# A nanobody against a Nocardia oxidoreductase-like protein

The target is a Nocardia protein annotated as containing a Gfo/Idh/MocA-like oxidoreductase N-terminal domain; the sequence shown may be just one domain. Its site comprises the N-terminal tail, a β-strand with the following loop, and neighboring helices.

Target sequence: MSTVPVALGWVHPESPALEWDMAQVRRLAQRLGYVLVWAPECSRLPLADQVRAVGAEVVIAPHPEHFDVRTLNAVMGVADIETVCPRLSFARWASSPHSGGPIFRV

Starting nanobody: QVQLQESGGGLVQAGGSLRLSCAASGNIFSIVYVGWYRQAPGKERELVAGIFSGGGTYYADSVKGRFTISRDNAKNTVYLQMNSLKPEDTAVYYCAVGLEGGEIDLSSPGYWGQGTQVTVSS

Co-folded model of the target and the binder:
Amino acid sequence: MSTVPVALGWVHPESPALEWDMAQVRRLAQRLGYVLVWAPECSRLPLADQVRAVGAEVVIAPHPEHFDVRTLNAVMGVADIETVCPRLSFARWASSPHSGGPIFRV
Amino acid sequence: QVQLQESGGGLVQAGGSLRLSCAASGNIFSIVYVGWYRQAPGKERELVAGIFSGGGTYYADSVKGRFTISRDNAKNTVYLQMNSLKPEDTAVYYCAVGLEGGEIDLSSPGYWGQGTQVTVSS
């Protein structure tokens, strides 16, 4: 089986430009060297659980606003986040949330 | 190119077990994902279970605790162990793969086997 790292694509289901957003995510995944995976539409798993099931290194989304705050925090516990426009990178925080909390990024 | 051969389907009584096999050949090192899908008469094809190259697994709620997906890398084969079978598990079961050269939609991967019939009688 392949050793290429996997990214999970994420577009908010209510996006008014769903196909365009998915195409932008695809282009970024290709540029970063990831295999892009889209979860089944019928999945009821929280996004962080989808990340774990897929084994994704990163979640790629069109814009940070596609996440609500709780989803963003949960995902950053298990994966990095990359956005297309604005082009931003969010590093996953430490695995020990009790003692360290989120890792400051600069 | 990847070729997929499913086997292990058949007729079984409710409560019984079957093991499906999906043997892959060709460009097998490009495989990132292998999934089992099923389609019952008059229904849409649905994802049953999947396994990723990194070892992560996914199961539909309807089969959790009853079905187990596994792989044997030496044989390039993925198995679906189906226990505690019910009449509603009756369907054609398909193996499908996602390759590293593109994107993978888990609802509809790009490469499919021919299917194997599973029939569960009451």

Numbering runs sequentially along each chain, without an antibody scheme. All structures are models, and every verdict on binding is predicted from them rather than measured.

Initially, the binder's CDR1 meets the target's tail, CDR2 lies over a hydrophobic patch, and CDR3 follows the strand. Each candidate mutates the incumbent, the best design so far, and is compared with it.

## Contacts across the three loops

The first candidate changes binder tyrosine 33 to aspartate and glutamate 103 to isoleucine. Tyr33 grazes target Met1; Glu103 forms a salt bridge with Arg26, hydrogen-bonds to Trp38 and packs against Leu36. The calculation strongly disfavors the pair and finds no reliable pose. Isoleucine cannot supply those polar bonds, but either mutation could be responsible.

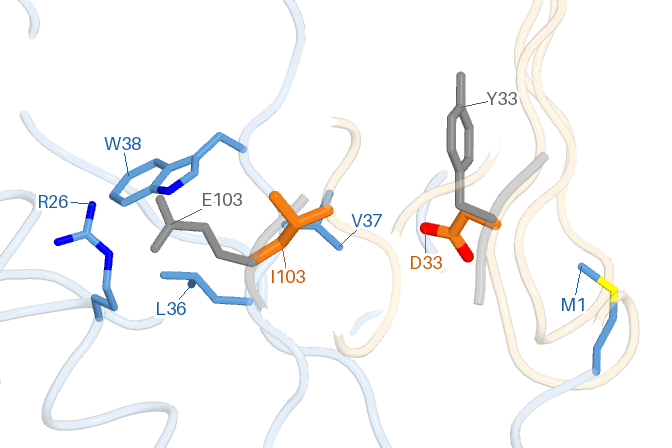
Tyrosine 33 to aspartate and glutamate 103 to isoleucine, overlaid on the earlier pose near target Met1, Arg26 and Trp38, with old side chains gray, new ones orange and target residues blue. Only one of the repeated predictions is pictured each time, with dashes for its possible hydrogen bonds; the discussion ignores those that don't recur across predictions.

Next come phenylalanine 52 to tyrosine and glutamate 103 to valine. Phe52 rests on target Val37, Ala53 and Val54, while Glu103 pairs with Arg26. Predicted binding is far weaker, with no dependable placement. A hydroxyl among nonpolar groups and a missing salt bridge are both plausible costs.

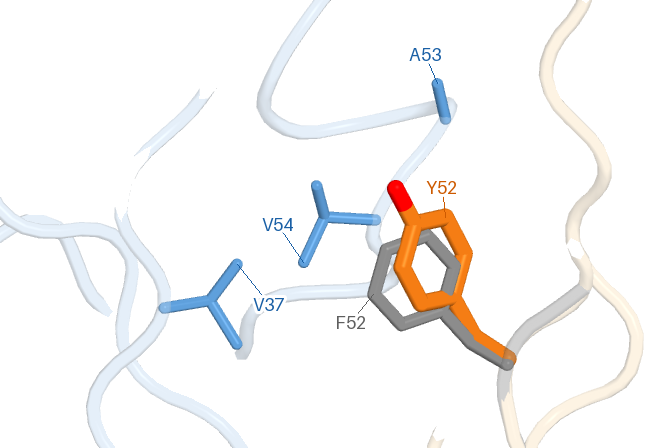
Phenylalanine 52 to tyrosine, overlaid on the earlier pose beside target Val37, Ala53 and Val54.

In CDR1, phenylalanine 29 to asparagine accompanies tyrosine 33 to glutamate. Phe29 makes a backbone hydrogen bond with target Ser2, and Tyr33 skims Met1. The modelled interface deteriorates sharply, leaving the pose uncertain. These sparse contacts do not explain the loss.

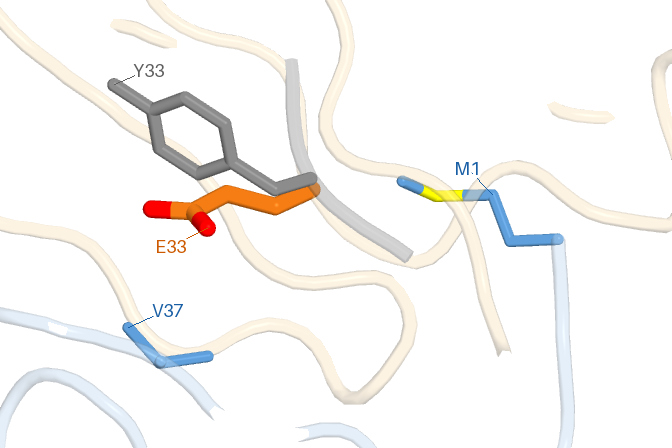
Tyrosine 33 to glutamate, overlaid on the earlier pose near target Met1 and Val37.

Threonine 57 to tryptophan is paired with aspartate 105 to leucine, at positions that only brush target Ala53 and Trp38, respectively. This candidate is predicted to bind much more weakly. The binder shifts: Trp57 meets target Ala91, Leu105 meets Asp68, and CDR1 loses its hold on Ser2 and Val35. One or both larger side chains may fit the original arrangement poorly.

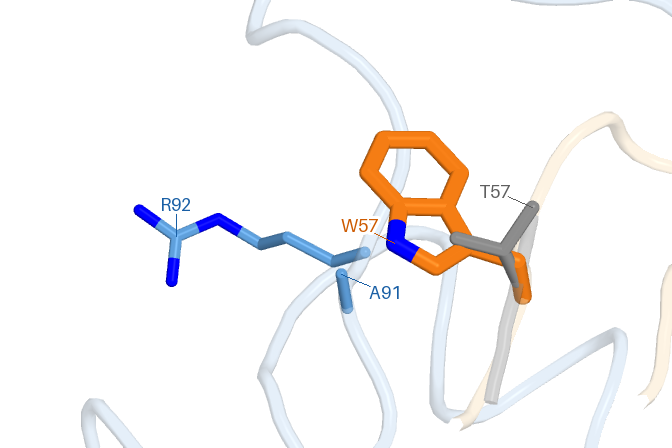
Threonine 57 to tryptophan near target Ala91 and Arg92, with the old binder overlaid on the new pose.

Tyrosine 33 to leucine, made alone, replaces the ring that lightly touches target Met1. It is heavily disfavored by the calculation, and no credible pose emerges. So faint a contact cannot account for this; Tyr33 may instead support the binder's own loops, which could also bear on its acidic replacements.

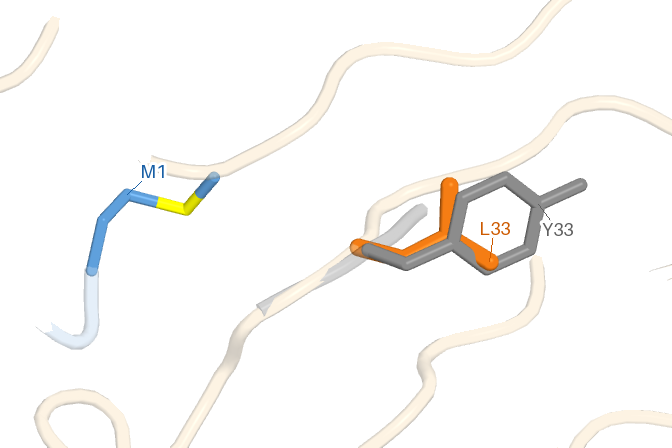
Tyrosine 33 to leucine near target Met1.

Phenylalanine 52 to tyrosine returns, now with threonine 57 to isoleucine. The phenyl ring covers target Val37, Ala53 and Val54, and the threonine borders Ala53. The modelled interface deteriorates severely, without a trustworthy pose. Suspicion falls on the added hydroxyl again, though Tyr52 is never tested alone.

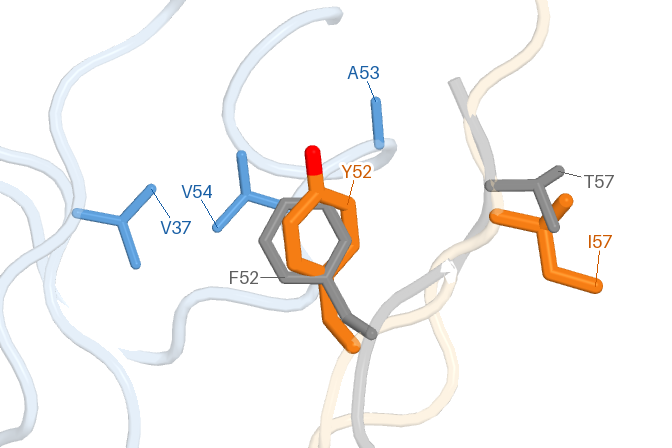
Phenylalanine 52 to tyrosine and threonine 57 to isoleucine beside target Val37, Ala53 and Val54.

## CDR3 and the target strand

The next candidate combines aspartate 105 to tyrosine with leucine 106 to valine. Asp105 hardly reaches target Trp38; Leu106 bonds to that residue's backbone and packs against Val37, Ala39 and Pro40. The pair is predicted to bind far more tightly, and both mutations enter the incumbent.

Tyr105 lies against target Met22 and Trp38 and hydrogen-bonds to Arg26. Val106 keeps its predecessor's contacts except Val37, while binder Glu100 loses its packing against Ser2 and Val4. An aromatic ring covering nonpolar surface is the likeliest source of the gain, but neither mutation is isolated.

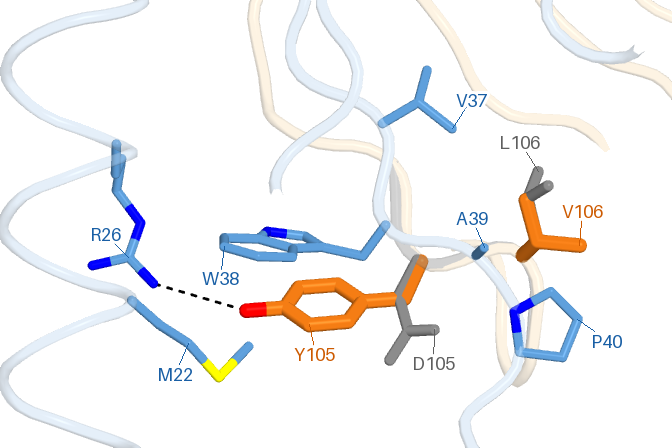
Aspartate 105 to tyrosine and leucine 106 to valine beside target Met22, Arg26, Trp38 and Pro40.

Glutamate 103 to valine is now made singly, removing the carboxylate that engages target Arg26 and Trp38. Predicted binding becomes much weaker, and the binder has no reliable placement. This suggests that the position needs polar partnering that a short hydrocarbon cannot provide, consistent with both earlier candidates that replaced it.

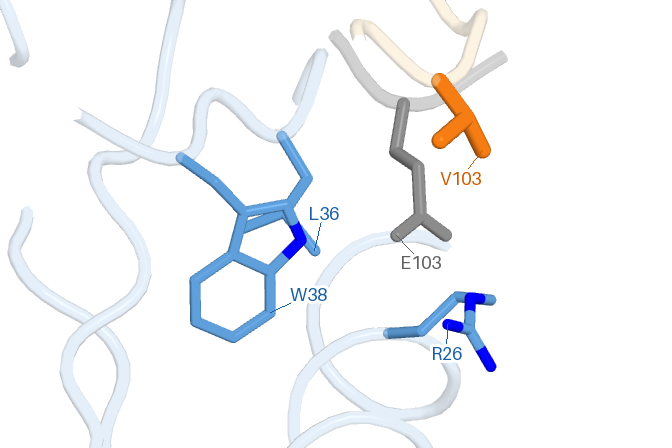
Glutamate 103 to valine, overlaid on the earlier pose beside target Arg26, Leu36 and Trp38.

Valine 34 to glutamate comes with isoleucine 104 to glutamate. Val34 is marginally in contact with target Met1, whereas Ile104 packs on Val35 and Val37 and pairs its backbone with Leu36 and Trp38. The calculation strongly disfavors the combination. In a different pose, Glu34 has no stable partner, and Glu104 bonds to target Val69 through the backbone, near the like-charged Asp68. Charge probably suits the strand's valines poorly, although Glu34 may also disturb the binder's fold.

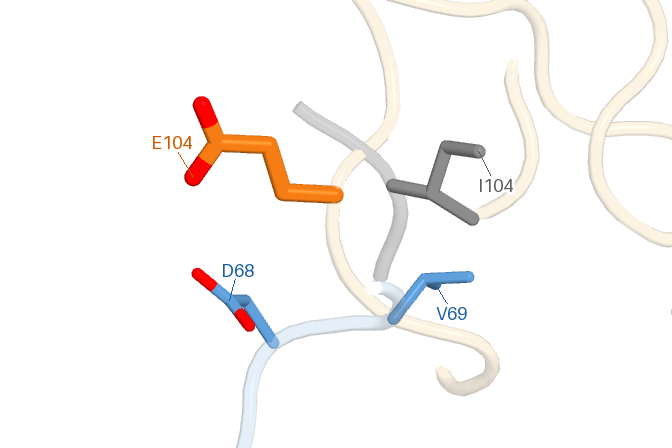
Isoleucine 104 to glutamate near target Asp68 and Val69, with the old binder overlaid on the new pose.

## CDR2 and the hydrophobic patch

Phenylalanine 52 to asparagine puts a small amide where the ring meets target Val37, Ala53 and Val54. The modelled interface deteriorates greatly, and no convincing pose remains. Asparagine presumably offers too little nonpolar surface to cover them.

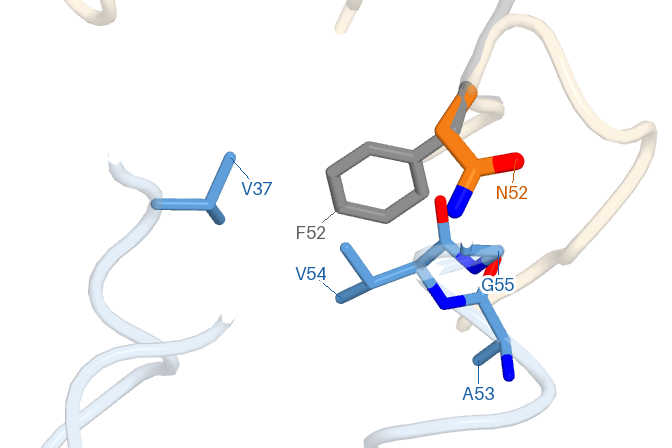
Phenylalanine 52 to asparagine, overlaid on the earlier pose beside target Val37, Ala53 and Val54.

Tyrosine 58 to tryptophan enlarges a ring that leans on target Leu45. The candidate is predicted to bind more tightly and becomes the incumbent. Trp58 retains Leu45 and reaches Ala39, Pro40, Ser43, Gln50, Ala53 and Val54. The broader indole appears to fill the space between the target's loop and helix.

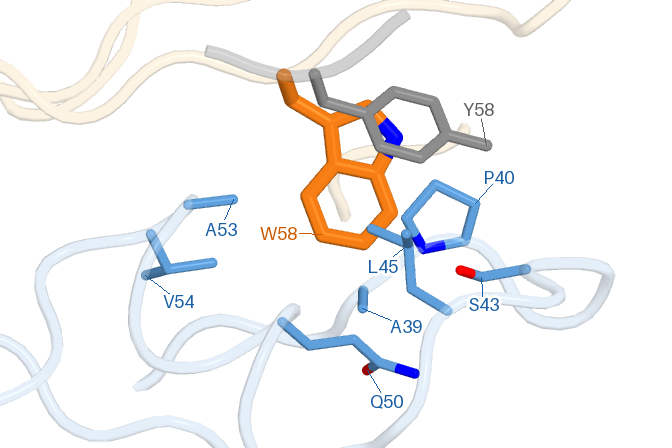
Tyrosine 58 to tryptophan among target Ala39, Pro40, Leu45, Gln50 and Val54.

Tryptophan 58 to tyrosine reverses that step, alongside serine 107 to glutamate. Trp58 spans the loop and helix, while Ser107 grazes target Pro40 and Glu41. The calculation disfavors this pair. Tyr58 reaches only Pro40 and Leu45, and a backbone bond from binder Thr57 to target Ala53 disappears. Glu107 packs on Pro40 and bonds to the Glu41 backbone, apparently without making up for the smaller ring.

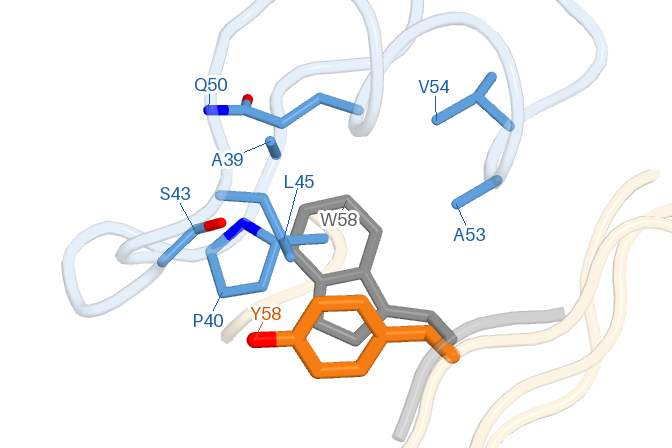
Tryptophan 58 to tyrosine near target Pro40, Leu45, Ala53 and Val54.

Phenylalanine 52 to methionine sets a flexible, nonpolar chain in place of the ring on target Val37, Ala53 and Val54. Much weaker binding is predicted. Met52 touches Val6 and Val54, binder Trp58 loses target Ala39 and Pro40, and the Thr57 backbone bond goes, despite added contacts with target Ser2 and Glu41. Hydrophobicity alone seems insufficient: the phenyl ring's shape may also position its neighbors.

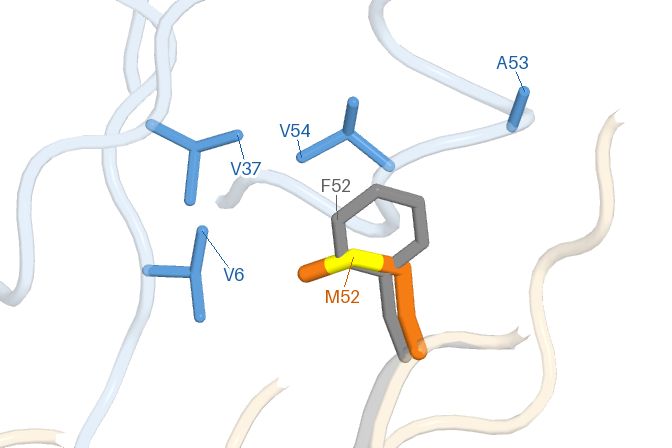
Phenylalanine 52 to methionine beside target Val6, Val37, Ala53 and Val54.

## The target's tail and the rim of the site

Phenylalanine 29 to valine alters a residue that holds target Ser2 by a backbone hydrogen bond. The modelled interface is essentially unchanged, and the incumbent stays. Val29 makes the same bond, suggesting that the ring is dispensable here.

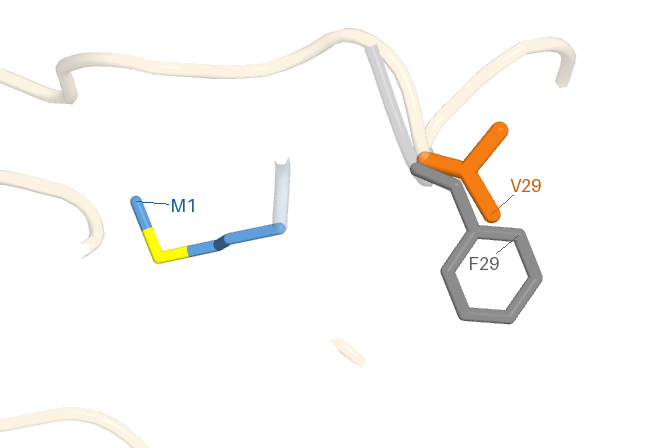
Phenylalanine 29 to valine near target Met1.

Glutamate 100 to tryptophan replaces a hydrogen-bond partner of target Ser2. The calculation disfavors it by a wide margin. Trp100 packs against Val4 and Val35, but binder Phe29, Val32 and Phe52 lose their respective contacts with target Ser2, Val35 and Ala53. The indole seems to win its space by displacing established contacts.

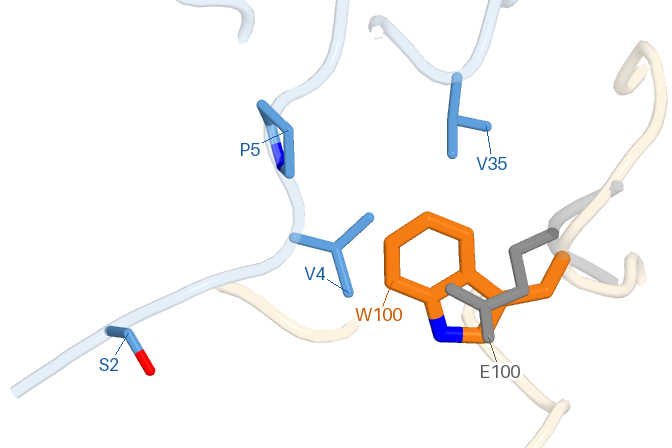
Glutamate 100 to tryptophan beside target Ser2, Val4, Pro5 and Val35.

Glycine 56 to methionine is combined with tryptophan 58 to glutamine. Gly56 skirts target Arg52 and Ala53, and Trp58 sits between loop and helix. The candidate is predicted to bind far more weakly. It docks differently, with Met56 on target Glu65 and Gln58 against Val69 and the Phe67 backbone. Losing the indole is a likely cause, though a side chain at 56 could also crowd the helix.

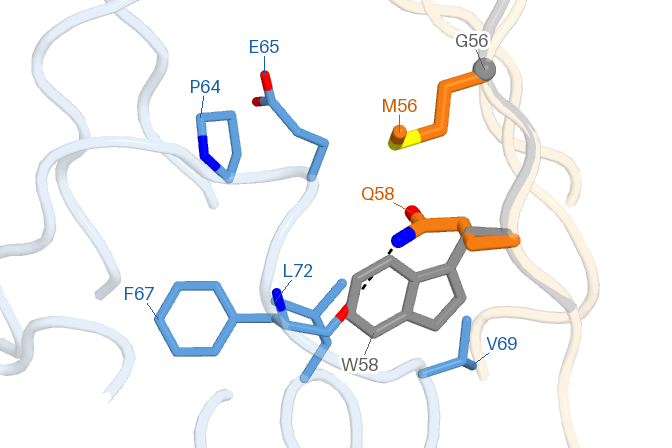
Glycine 56 to methionine and tryptophan 58 to glutamine near target Glu65, Phe67 and Val69, with the old binder overlaid on the new pose.

Isoleucine 31 to glutamate joins valine 34 to phenylalanine. Ile31 packs on target Met1 and bonds to the Ser2 backbone; Val34 scarcely meets Met1. The modelled interface deteriorates drastically. The pose changes, and neither new residue keeps a steady target contact. Charge beside the methionine or extra bulk within the binder could be responsible.

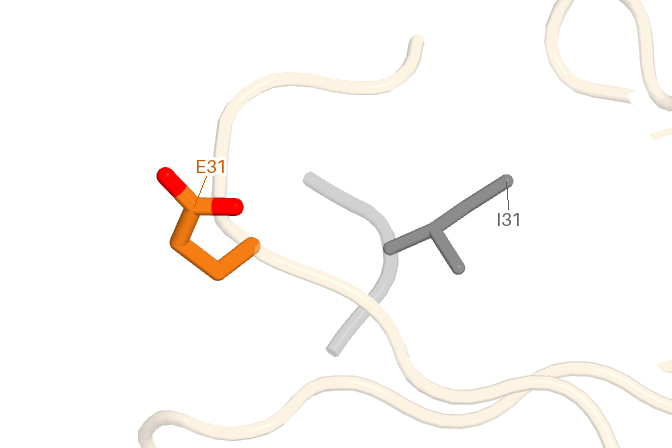
Isoleucine 31 to glutamate, with the old binder overlaid on the new pose.

## The assembled interface

The best design carries tyrosine 58 to tryptophan, aspartate 105 to tyrosine and leucine 106 to valine. It is predicted to bind far more tightly than the start, with a confidently modelled interface.

Final nanobody: QVQLQESGGGLVQAGGSLRLSCAASGNIFSIVYVGWYRQAPGKERELVAGIFSGGGTWYADSVKGRFTISRDNAKNTVYLQMNSLKPEDTAVYYCAVGLEGGEIYVSSPGYWGQGTQVTVSS

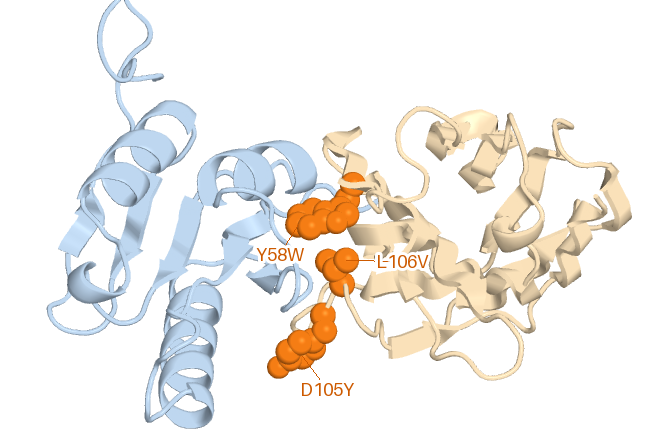
The final complex, with the target pale blue, the binder pale orange and the mutated side chains as orange spheres.

## What the target wants

Along the target strand, the predictions favor glutamate at binder position 103, facing Arg26 and Trp38, and a nonpolar residue at 104, with backbone pairing through 104 and 106. Tyr105 and Val106 are favored together. The tyrosine's packing on target Met22 and Trp38 persists in the final model, whereas its bond to Arg26 does not.

In CDR2, they favor phenylalanine at 52 over target Val37, Ala53 and Val54, and tryptophan at 58 between loop and helix. The target's tail is held by backbone bonds from binder positions 29 and 31 and a hydrogen bond from Glu100; position 29 accepts valine as well as phenylalanine.

The predictions argue against removing the charge at 103, shrinking the rings at 52 or 58, and crowding position 100. They also favor keeping Tyr33 and, less certainly, Val34, since slight contact with the target does not make a residue free to change.